A lysine on a loop of the target, Toxin ParE, lay at the center of the modelled site, with an aromatic helical patch to one side and an arginine-bearing strand to the other. The binder was an antibody Fv. Every structure, and every verdict on whether binding rose, fell or held, was computed rather than measured.

Target sequence: MSPQLSAEVRLTQRALADLREILDYSTQEWGERTAQGYLDDLEAGLVRIAVQPESLATFPGLADHMRFYRVNKHLLICDVEPTSVVVLTVIHASRDIPNRLAELAPLLARKVESLHRNLRGRE

Starting design: VH: QVQLVQSGAEVKKPGASVKVSCKGSGYTFIRNDMHWVRQAPGQRLEWIGEIFIGDNMTRYNQKFKGRVTLTVDISASTAYMELSSLRSEDTAVYYCARSPAYGTEMDIWGQGTLVTVSS VL: DVVMTQSPLSLPVTPGEPASISCRSSQSDPKKAPLVILNWYLQKPGQSPQLLIYGASKRASGVPDRFSGSGSGTDFTLKISRVEAEDVGVYYCMQDGLDTNTFGQGTKVEIK

The two are predicted to dock like this:
Amino acid sequence: MSPQLSAEVRLTQRALADLREILDYSTQEWGERTAQGYLDDLEAGLVRIAVQPESLATFPGLADHMRFYRVNKHLLICDVEPTSVVVLTVIHASRDIPNRLAELAPLLARKVESLHRNLRGRE
Amino acid sequence: QVQLVQSGAEVKKPGASVKVSCKGSGYTFIRNDMHWVRQAPGQRLEWIGEIFIGDNMTRYNQKFKGRVTLTVDISASTAYMELSSLRSEDTAVYYCARSPAYGTEMDIWGQGTLVTVSS
Amino acid sequence: DVVMTQSPLSLPVTPGEPASISCRSSQSDPKKAPLVILNWYLQKPGQSPQLLIYGASKRASGVPDRFSGSGSGTDFTLKISRVEAEDVGVYYCMQDGLDTNTFGQGTKVEIK
Repeated sequence: MSPQLSAEVRLTQRALADLREILDYSTQEWGERTAQGYLDDLEAGLVRIAVQPESLATFPGLADHMRFYRVNKHLLICDVEPTSVVVLTVIHASRDIPNRLAELAPLLARKVESLHRNLRGRE
Repeated sequence: QVQLVQSGAEVKKPGASVKVSCKGSGYTFIRNDMHWVRQAPGQRLEWIGEIFIGDNMTRYNQKFKGRVTLTVDISASTAYMELSSLRSEDTAVYYCARSPAYGTEMDIWGQGTLVTVSS
Repeated sequence: DVVMTQSPLSLPVTPGEPASISCRSSQSDPKKAPLVILNWYLQKPGQSPQLLIYGASKRASGVPDRFSGSGSGTDFTLKISRVEAEDVGVYYCMQDGLDTNTFGQGTKVEIK
């Protein structure tokens, strides 16, 4: 098996839209410097995810391949494979996280299955 | 000018309750969150809890579970901390501190409210 | 329960010299450590606390560049490159966790 240096990280259209909303809102409310700080935190987080995806946090009641990474008061919800990570969505941490993720898990599971098939089929 | 102004000092007996107010001004109240932190004489800072004002959700330090309630009056731009079943070890200065709704940093602090619990 | 341990607890310094304060989290589970955010506060004598560093390394508005923060996971460091008289006070690290927040014991910095 050839060594892999880091995992490929991809974002769904949903995750990109979530991040755009967060950055736009942060710019509007706290200015561009603060919003740039959030973007820098996200970029550092994506690097961390790519280097060590198996170390991401888990939640009771979610499938083991589903993980998350915290950026300030938001969670990046990830699907983790040995060589790739997909950021599925971004959720604010102020709510009951286990209950909210449980409500979303069936939809996320089906979407993750579809993305996995597409990625493997293209390779 | 962004500031947090707290209610005045309180003296209480054991078993009573206290409600400290914290009025925010100079910023958009509902787009920020409020923490409460206390400091007993000569002791470290101790986090009590946070209210997420836009969502009206709370999280509490388990040490205070069942005794603390955080609330807000949005129309008055005021947050409240109520601590019940007071004990002498609850004697402390109580601070409110704001954080941005998307950030964790407590960037603006109130002046503190001394609560003294004595027989 | 997470415990935040600061070292040293007392730090007498000569003005102009560097100072370094460490903060260590008892949260060693690698699956929970990425949920931890570390902020630093300074409480000057007789004052309310004030924010110094957030997100482990970002200086708050108005904080001089002689203050810097670093670290990740369980080990964090606050450095003052050249201590000034106005820097005296008690320095606190605080872990912002998903469910709860925890302050360290505080490090009292004072001039010799």

Binder residues carry H: for the heavy chain or L: for the light chain, and target residues have no prefix. Numbering is sequential along each chain.

The first variant, with the starting design as incumbent, was S to D at position H:99. Predicted binding under this replacement was severely impaired. H:S99, in CDR-H3, had hydrogen-bonded to K73, the central lysine. Aspartate might have offered a salt bridge, but no reliable pose emerged. H:D33 and H:E50 already paired with K73, so another carboxylate may have crowded an acidic pocket.

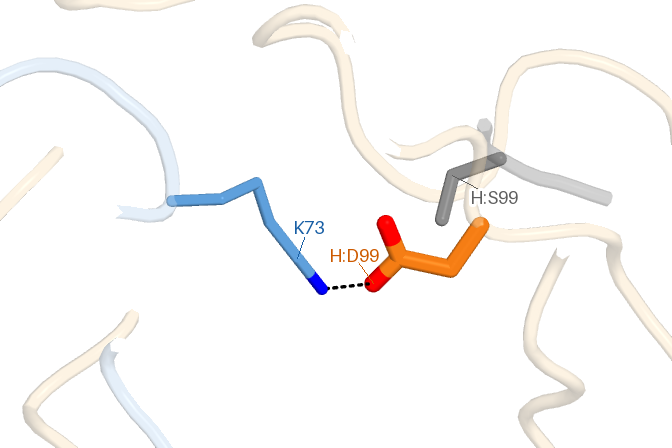
S to D at position H:99 beside target K73, with the old side chain gray, the new one orange and target residues blue. Each close-up shows one of several predicted models, with close polar atoms joined by dashes; a bond that most other predictions lack is treated as absent in the text.

As far as modelled binding went, Y to G at position H:102 was highly detrimental. This CDR-H3 tyrosine had nestled among I22, Y25, W30, Y38, H74 and H92, while its backbone hydrogen-bonded to that of K73. The glycine variant could not be placed with confidence, presumably because it lost the ring's packing and loosened the loop.

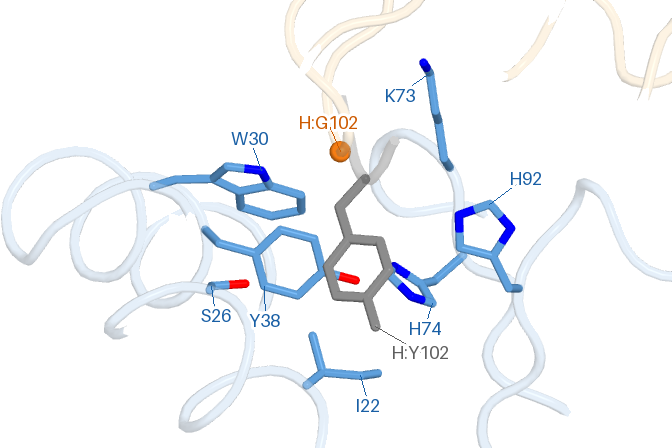
Y to G at position H:102, with target I22, S26, W30, Y38, K73, H74 and H92.

With E to R at position H:50, the design was predicted to rank far below the incumbent as a binder. The CDR-H2 glutamate had formed a salt bridge with K73. Arginine probably turned that attraction into repulsion, and no convincing complex was found.

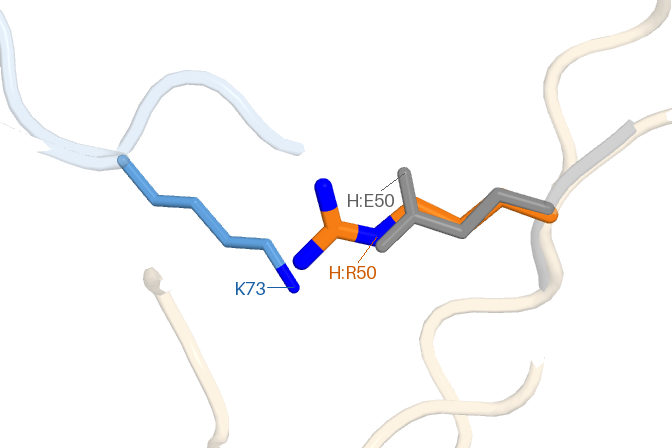
E to R at position H:50 near target K73, with the variant laid onto the earlier design's pose.

S to W at position H:99 was expected to disfavor complex formation. The hydroxyl that bonded to K73 was gone, and the binder's placement became uncertain. Together with the aspartate result, this suggested a position with room for only a small polar group.

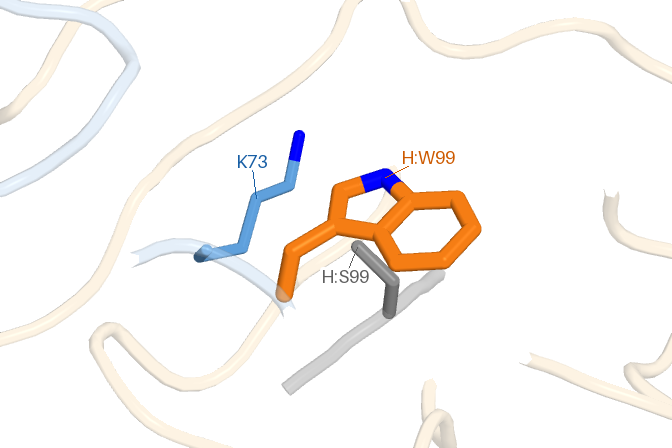
S to W at position H:99 beside target K73.

In our computational screen, K to Q at position L:31 was predicted to strengthen binding. The CDR-L1 lysine had sat close to R67, another positive charge. Glutamine instead rested against T58 and P60, and L:L35 gained packing against R70. Relief of repulsion was a plausible cause, perhaps helped by the new contacts. This variant became the incumbent.

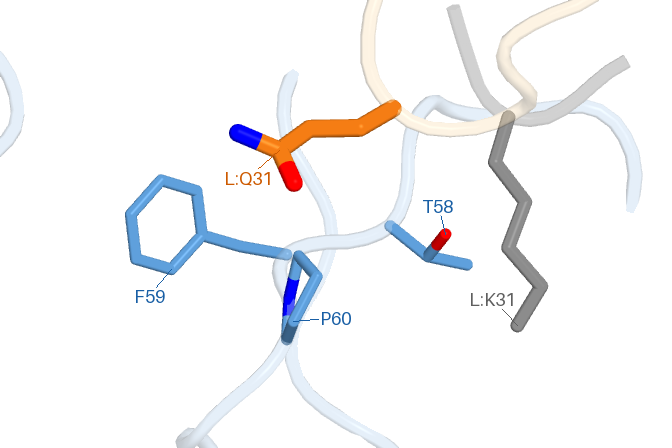
K to Q at position L:31 near target T58, F59 and P60, with the old binder laid onto the new pose.

Computed binding under R to L at position H:31 was impaired. The CDR-H1 arginine had lain against E29 and formed a salt bridge with it. Leucine touched both Y25 and E29, but nonpolar contact apparently did not make up for the lost charge pair.

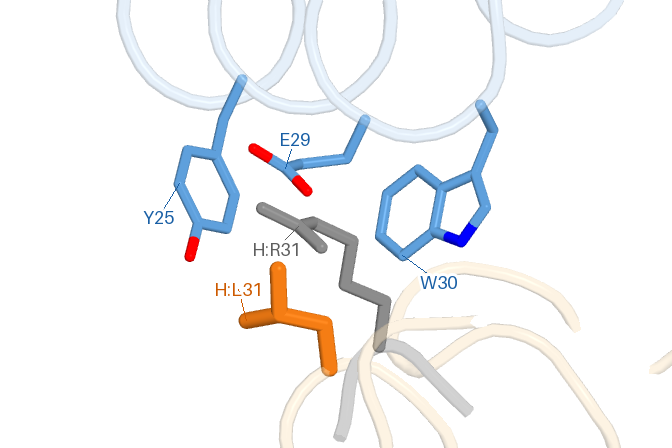
R to L at position H:31, with target Y25, E29 and W30.

For predicted binding, L to I at position L:98 was detrimental. In the incumbent, this CDR-L3 leucine contacted R70 and L75. Isoleucine kept R70 but exchanged L75 for I97. The two side chains are equal in size, so branching nearer the backbone may have spoiled the fit against L75.

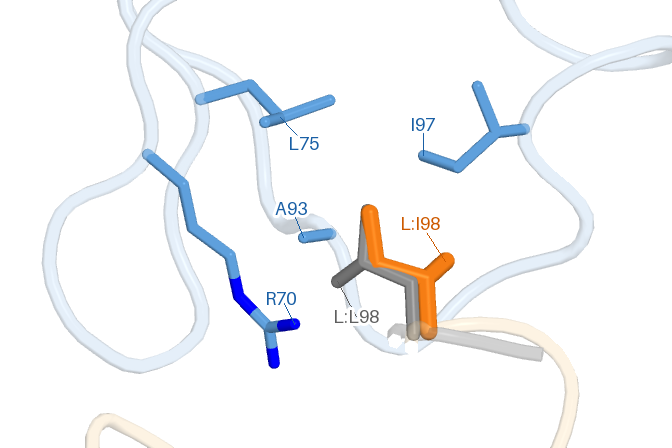
L to I at position L:98, with target R70, L75, A93 and I97.

With S to W at position H:99, now on the background carrying L:Q31, the binder was predicted to rank far below the incumbent. Again the serine's hydrogen bond to K73 was removed and no trustworthy pose resulted. The light-chain change had seemingly done nothing to make room for an indole here.

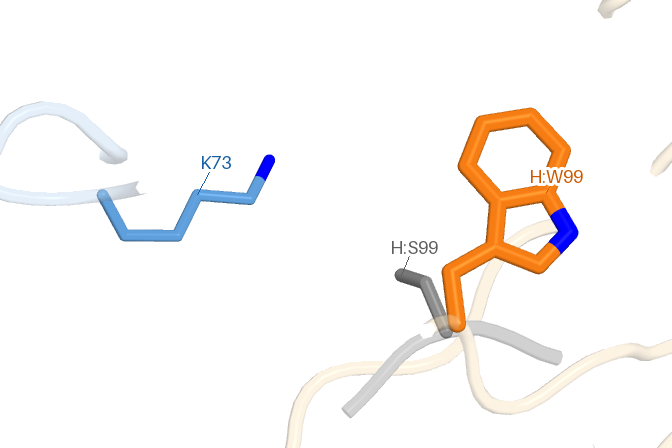
S to W at position H:99 in the L:Q31 background, beside target K73.

R to E at position H:31 was expected to strongly disfavor complex formation. An acid replaced the arginine that had paired with E29, and the model settled on no dependable arrangement. Repulsion from E29 would explain why reversing the charge cost more than removing it with leucine.

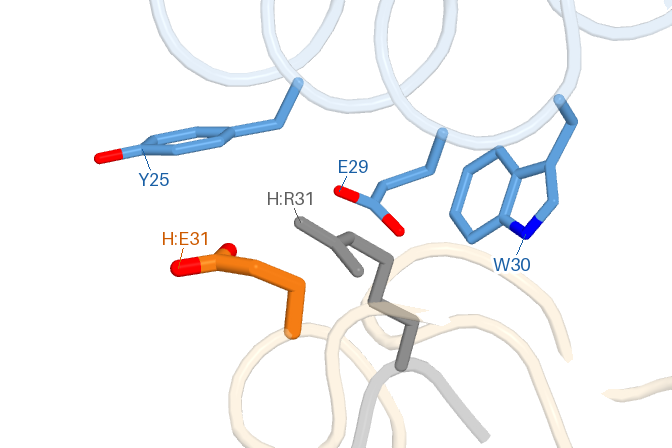
R to E at position H:31, with target Y25, E29 and W30.

In the screen, T to R at position H:104 was predicted to weaken binding greatly. The CDR-H3 threonine had sat against N72, whereas the arginine variant gave no pose firm enough to interpret. A long cation may have been hard to accommodate near R70 and K73, through either bulk or charge.

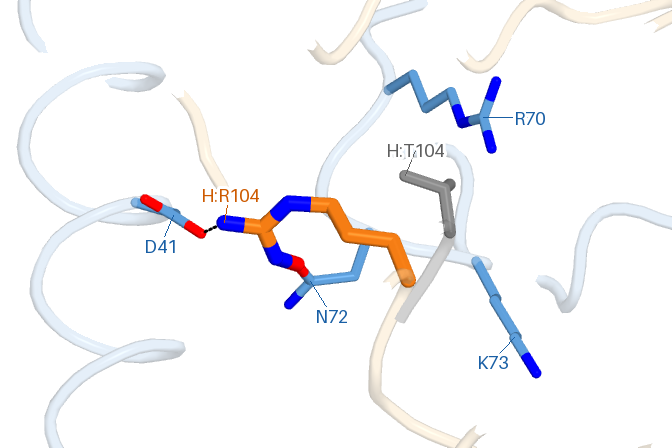
T to R at position H:104, with target D41, R70, N72 and K73.

Modelled binding under G to Q at position H:103 was improved. Glycine had offered only a backbone hydrogen bond to K73. Glutamine retained it and added packing against T34 and N72, while L:Q31 picked up contact with A57. The side chain appeared to fill unused space beside CDR-H3, where an amide would suit the polar neighbors. This variant became the incumbent, keeping L:Q31.

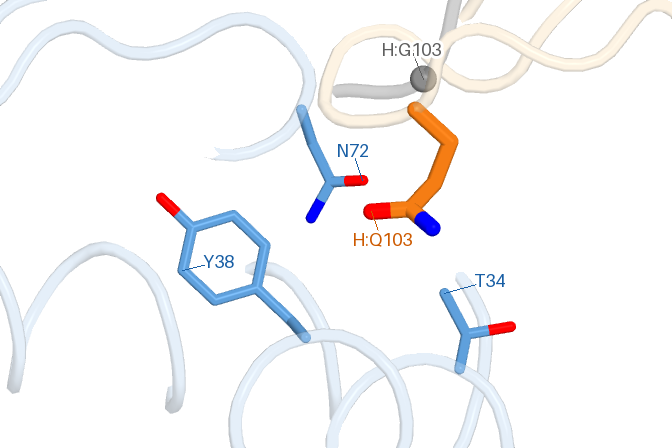
G to Q at position H:103, with target T34, Y38 and N72.

As far as computed binding went, P to K at position H:100 was beneficial. The CDR-H3 proline had leaned on W30, and lysine reached both W30 and T34, plausibly using its long aliphatic stem. Elsewhere, H:R31 regained a salt bridge with E29 that had lapsed in the incumbent, L:P34 met A57, and L:Q31 shifted from A57 to P60. The gain may therefore have included a small resettling of the interface. The replacement was carried forward in the new incumbent.

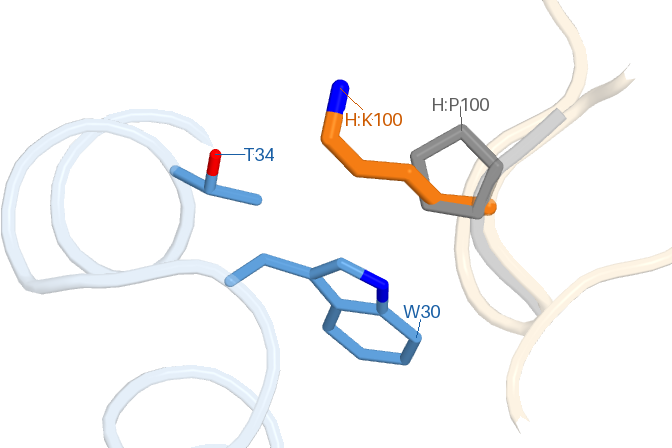
P to K at position H:100, with target W30 and T34.

With F to W at position H:52, the binder was predicted to rank alongside the incumbent. The CDR-H2 phenylalanine had covered K73 and S94, and tryptophan extended this to H92 and A93. H:D55 and H:M57 gained packing against S94, and L:Q31 hydrogen-bonded to the L56 backbone. However, H:Y102 lost its backbone bond to K73, L:Q31 left P60, and L:P34 left A57. Gains and losses seemed to cancel, and the incumbent stayed.

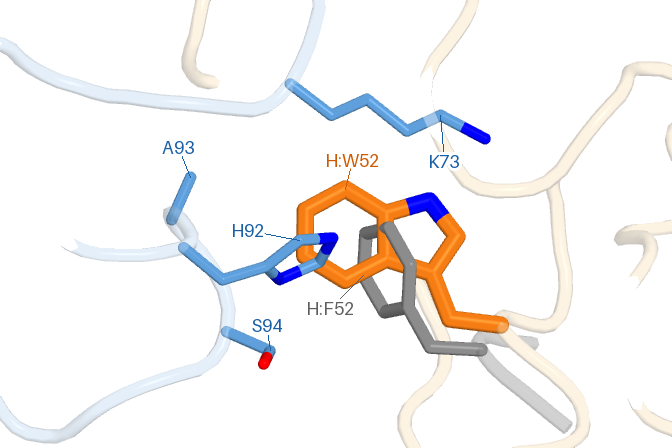
F to W at position H:52, with target K73, H92, A93 and S94.

Y to L at position H:102 was expected to disfavor complex formation. Leucine preserved the backbone bond to K73 and contact with Y25, W30 and H74, and added S26, but no longer reached I22 or H92. The penalty was milder than with glycine, consistent with a smaller hydrophobe partly filling a pocket suited to an aromatic ring.

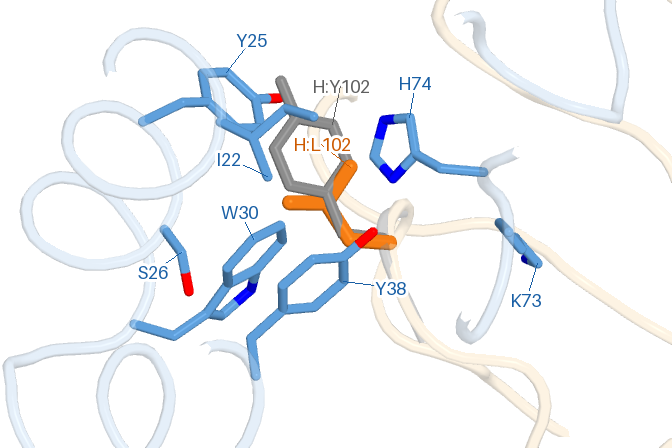
Y to L at position H:102, with target I22, Y25, S26, W30, Y38, K73 and H74.

Predicted binding under D to E at position H:55 was roughly preserved. The CDR-H2 aspartate had hydrogen-bonded to S94, whereas the longer glutamate only grazed H92 and S94. That bond apparently contributed little, and the incumbent was retained.

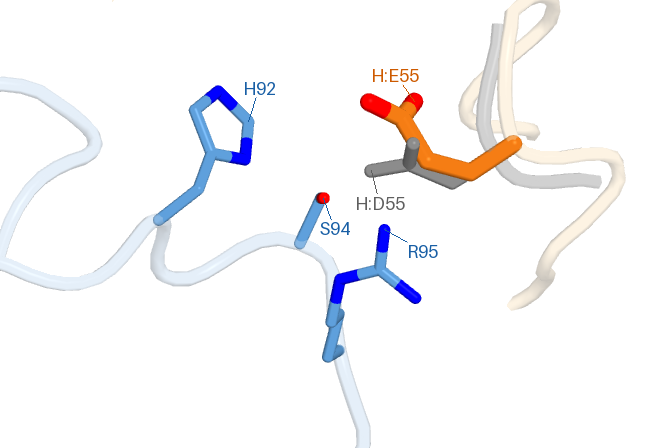
D to E at position H:55, with target H92, S94 and R95.

The best design overall combined K to Q at position L:31, G to Q at position H:103 and P to K at position H:100. It ranked far above the start in predicted binding, and its interface was modelled with moderate confidence.

Final design: VH: QVQLVQSGAEVKKPGASVKVSCKGSGYTFIRNDMHWVRQAPGQRLEWIGEIFIGDNMTRYNQKFKGRVTLTVDISASTAYMELSSLRSEDTAVYYCARSKAYQTEMDIWGQGTLVTVSS VL: DVVMTQSPLSLPVTPGEPASISCRSSQSDPQKAPLVILNWYLQKPGQSPQLLIYGASKRASGVPDRFSGSGSGTDFTLKISRVEAEDVGVYYCMQDGLDTNTFGQGTKVEIK

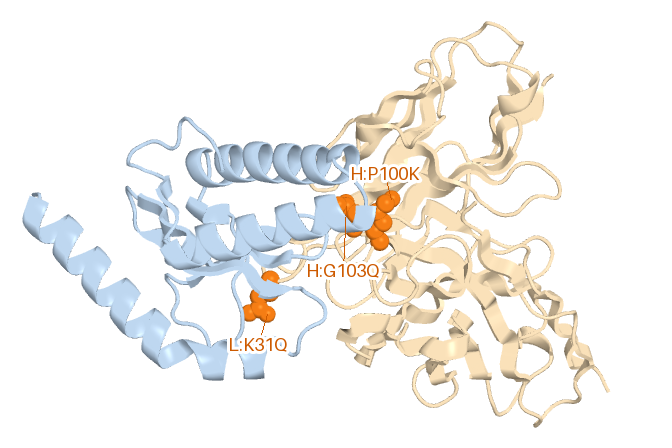
The whole final complex, with the target pale blue, the binder pale orange and side chains that differ from the start as orange spheres.

Against ParE, the predictions favored surrounding K73 with acids at H:50 and H:33 (the latter never varied) and a small hydroxyl at H:99. On the helical patch, they favored an aromatic ring at H:102, a cation at H:31 facing E29, and a long side chain at H:100 across W30 and T34. Glutamine was preferred to glycine at H:103, although only its backbone bond persisted in the final model, leaving the reason uncertain. The light chain did best with a neutral polar residue at L:31 and leucine at L:98 against L75, while the untested L:L35, L:I37 and L:D96 engaged R70. H:52 and H:55 tolerated conservative replacements without gain.

The predictions argued against bulk or negative charge at H:99, smaller side chains at H:102, arginine at H:104, isoleucine at L:98, and like charges facing K73, E29 or R67.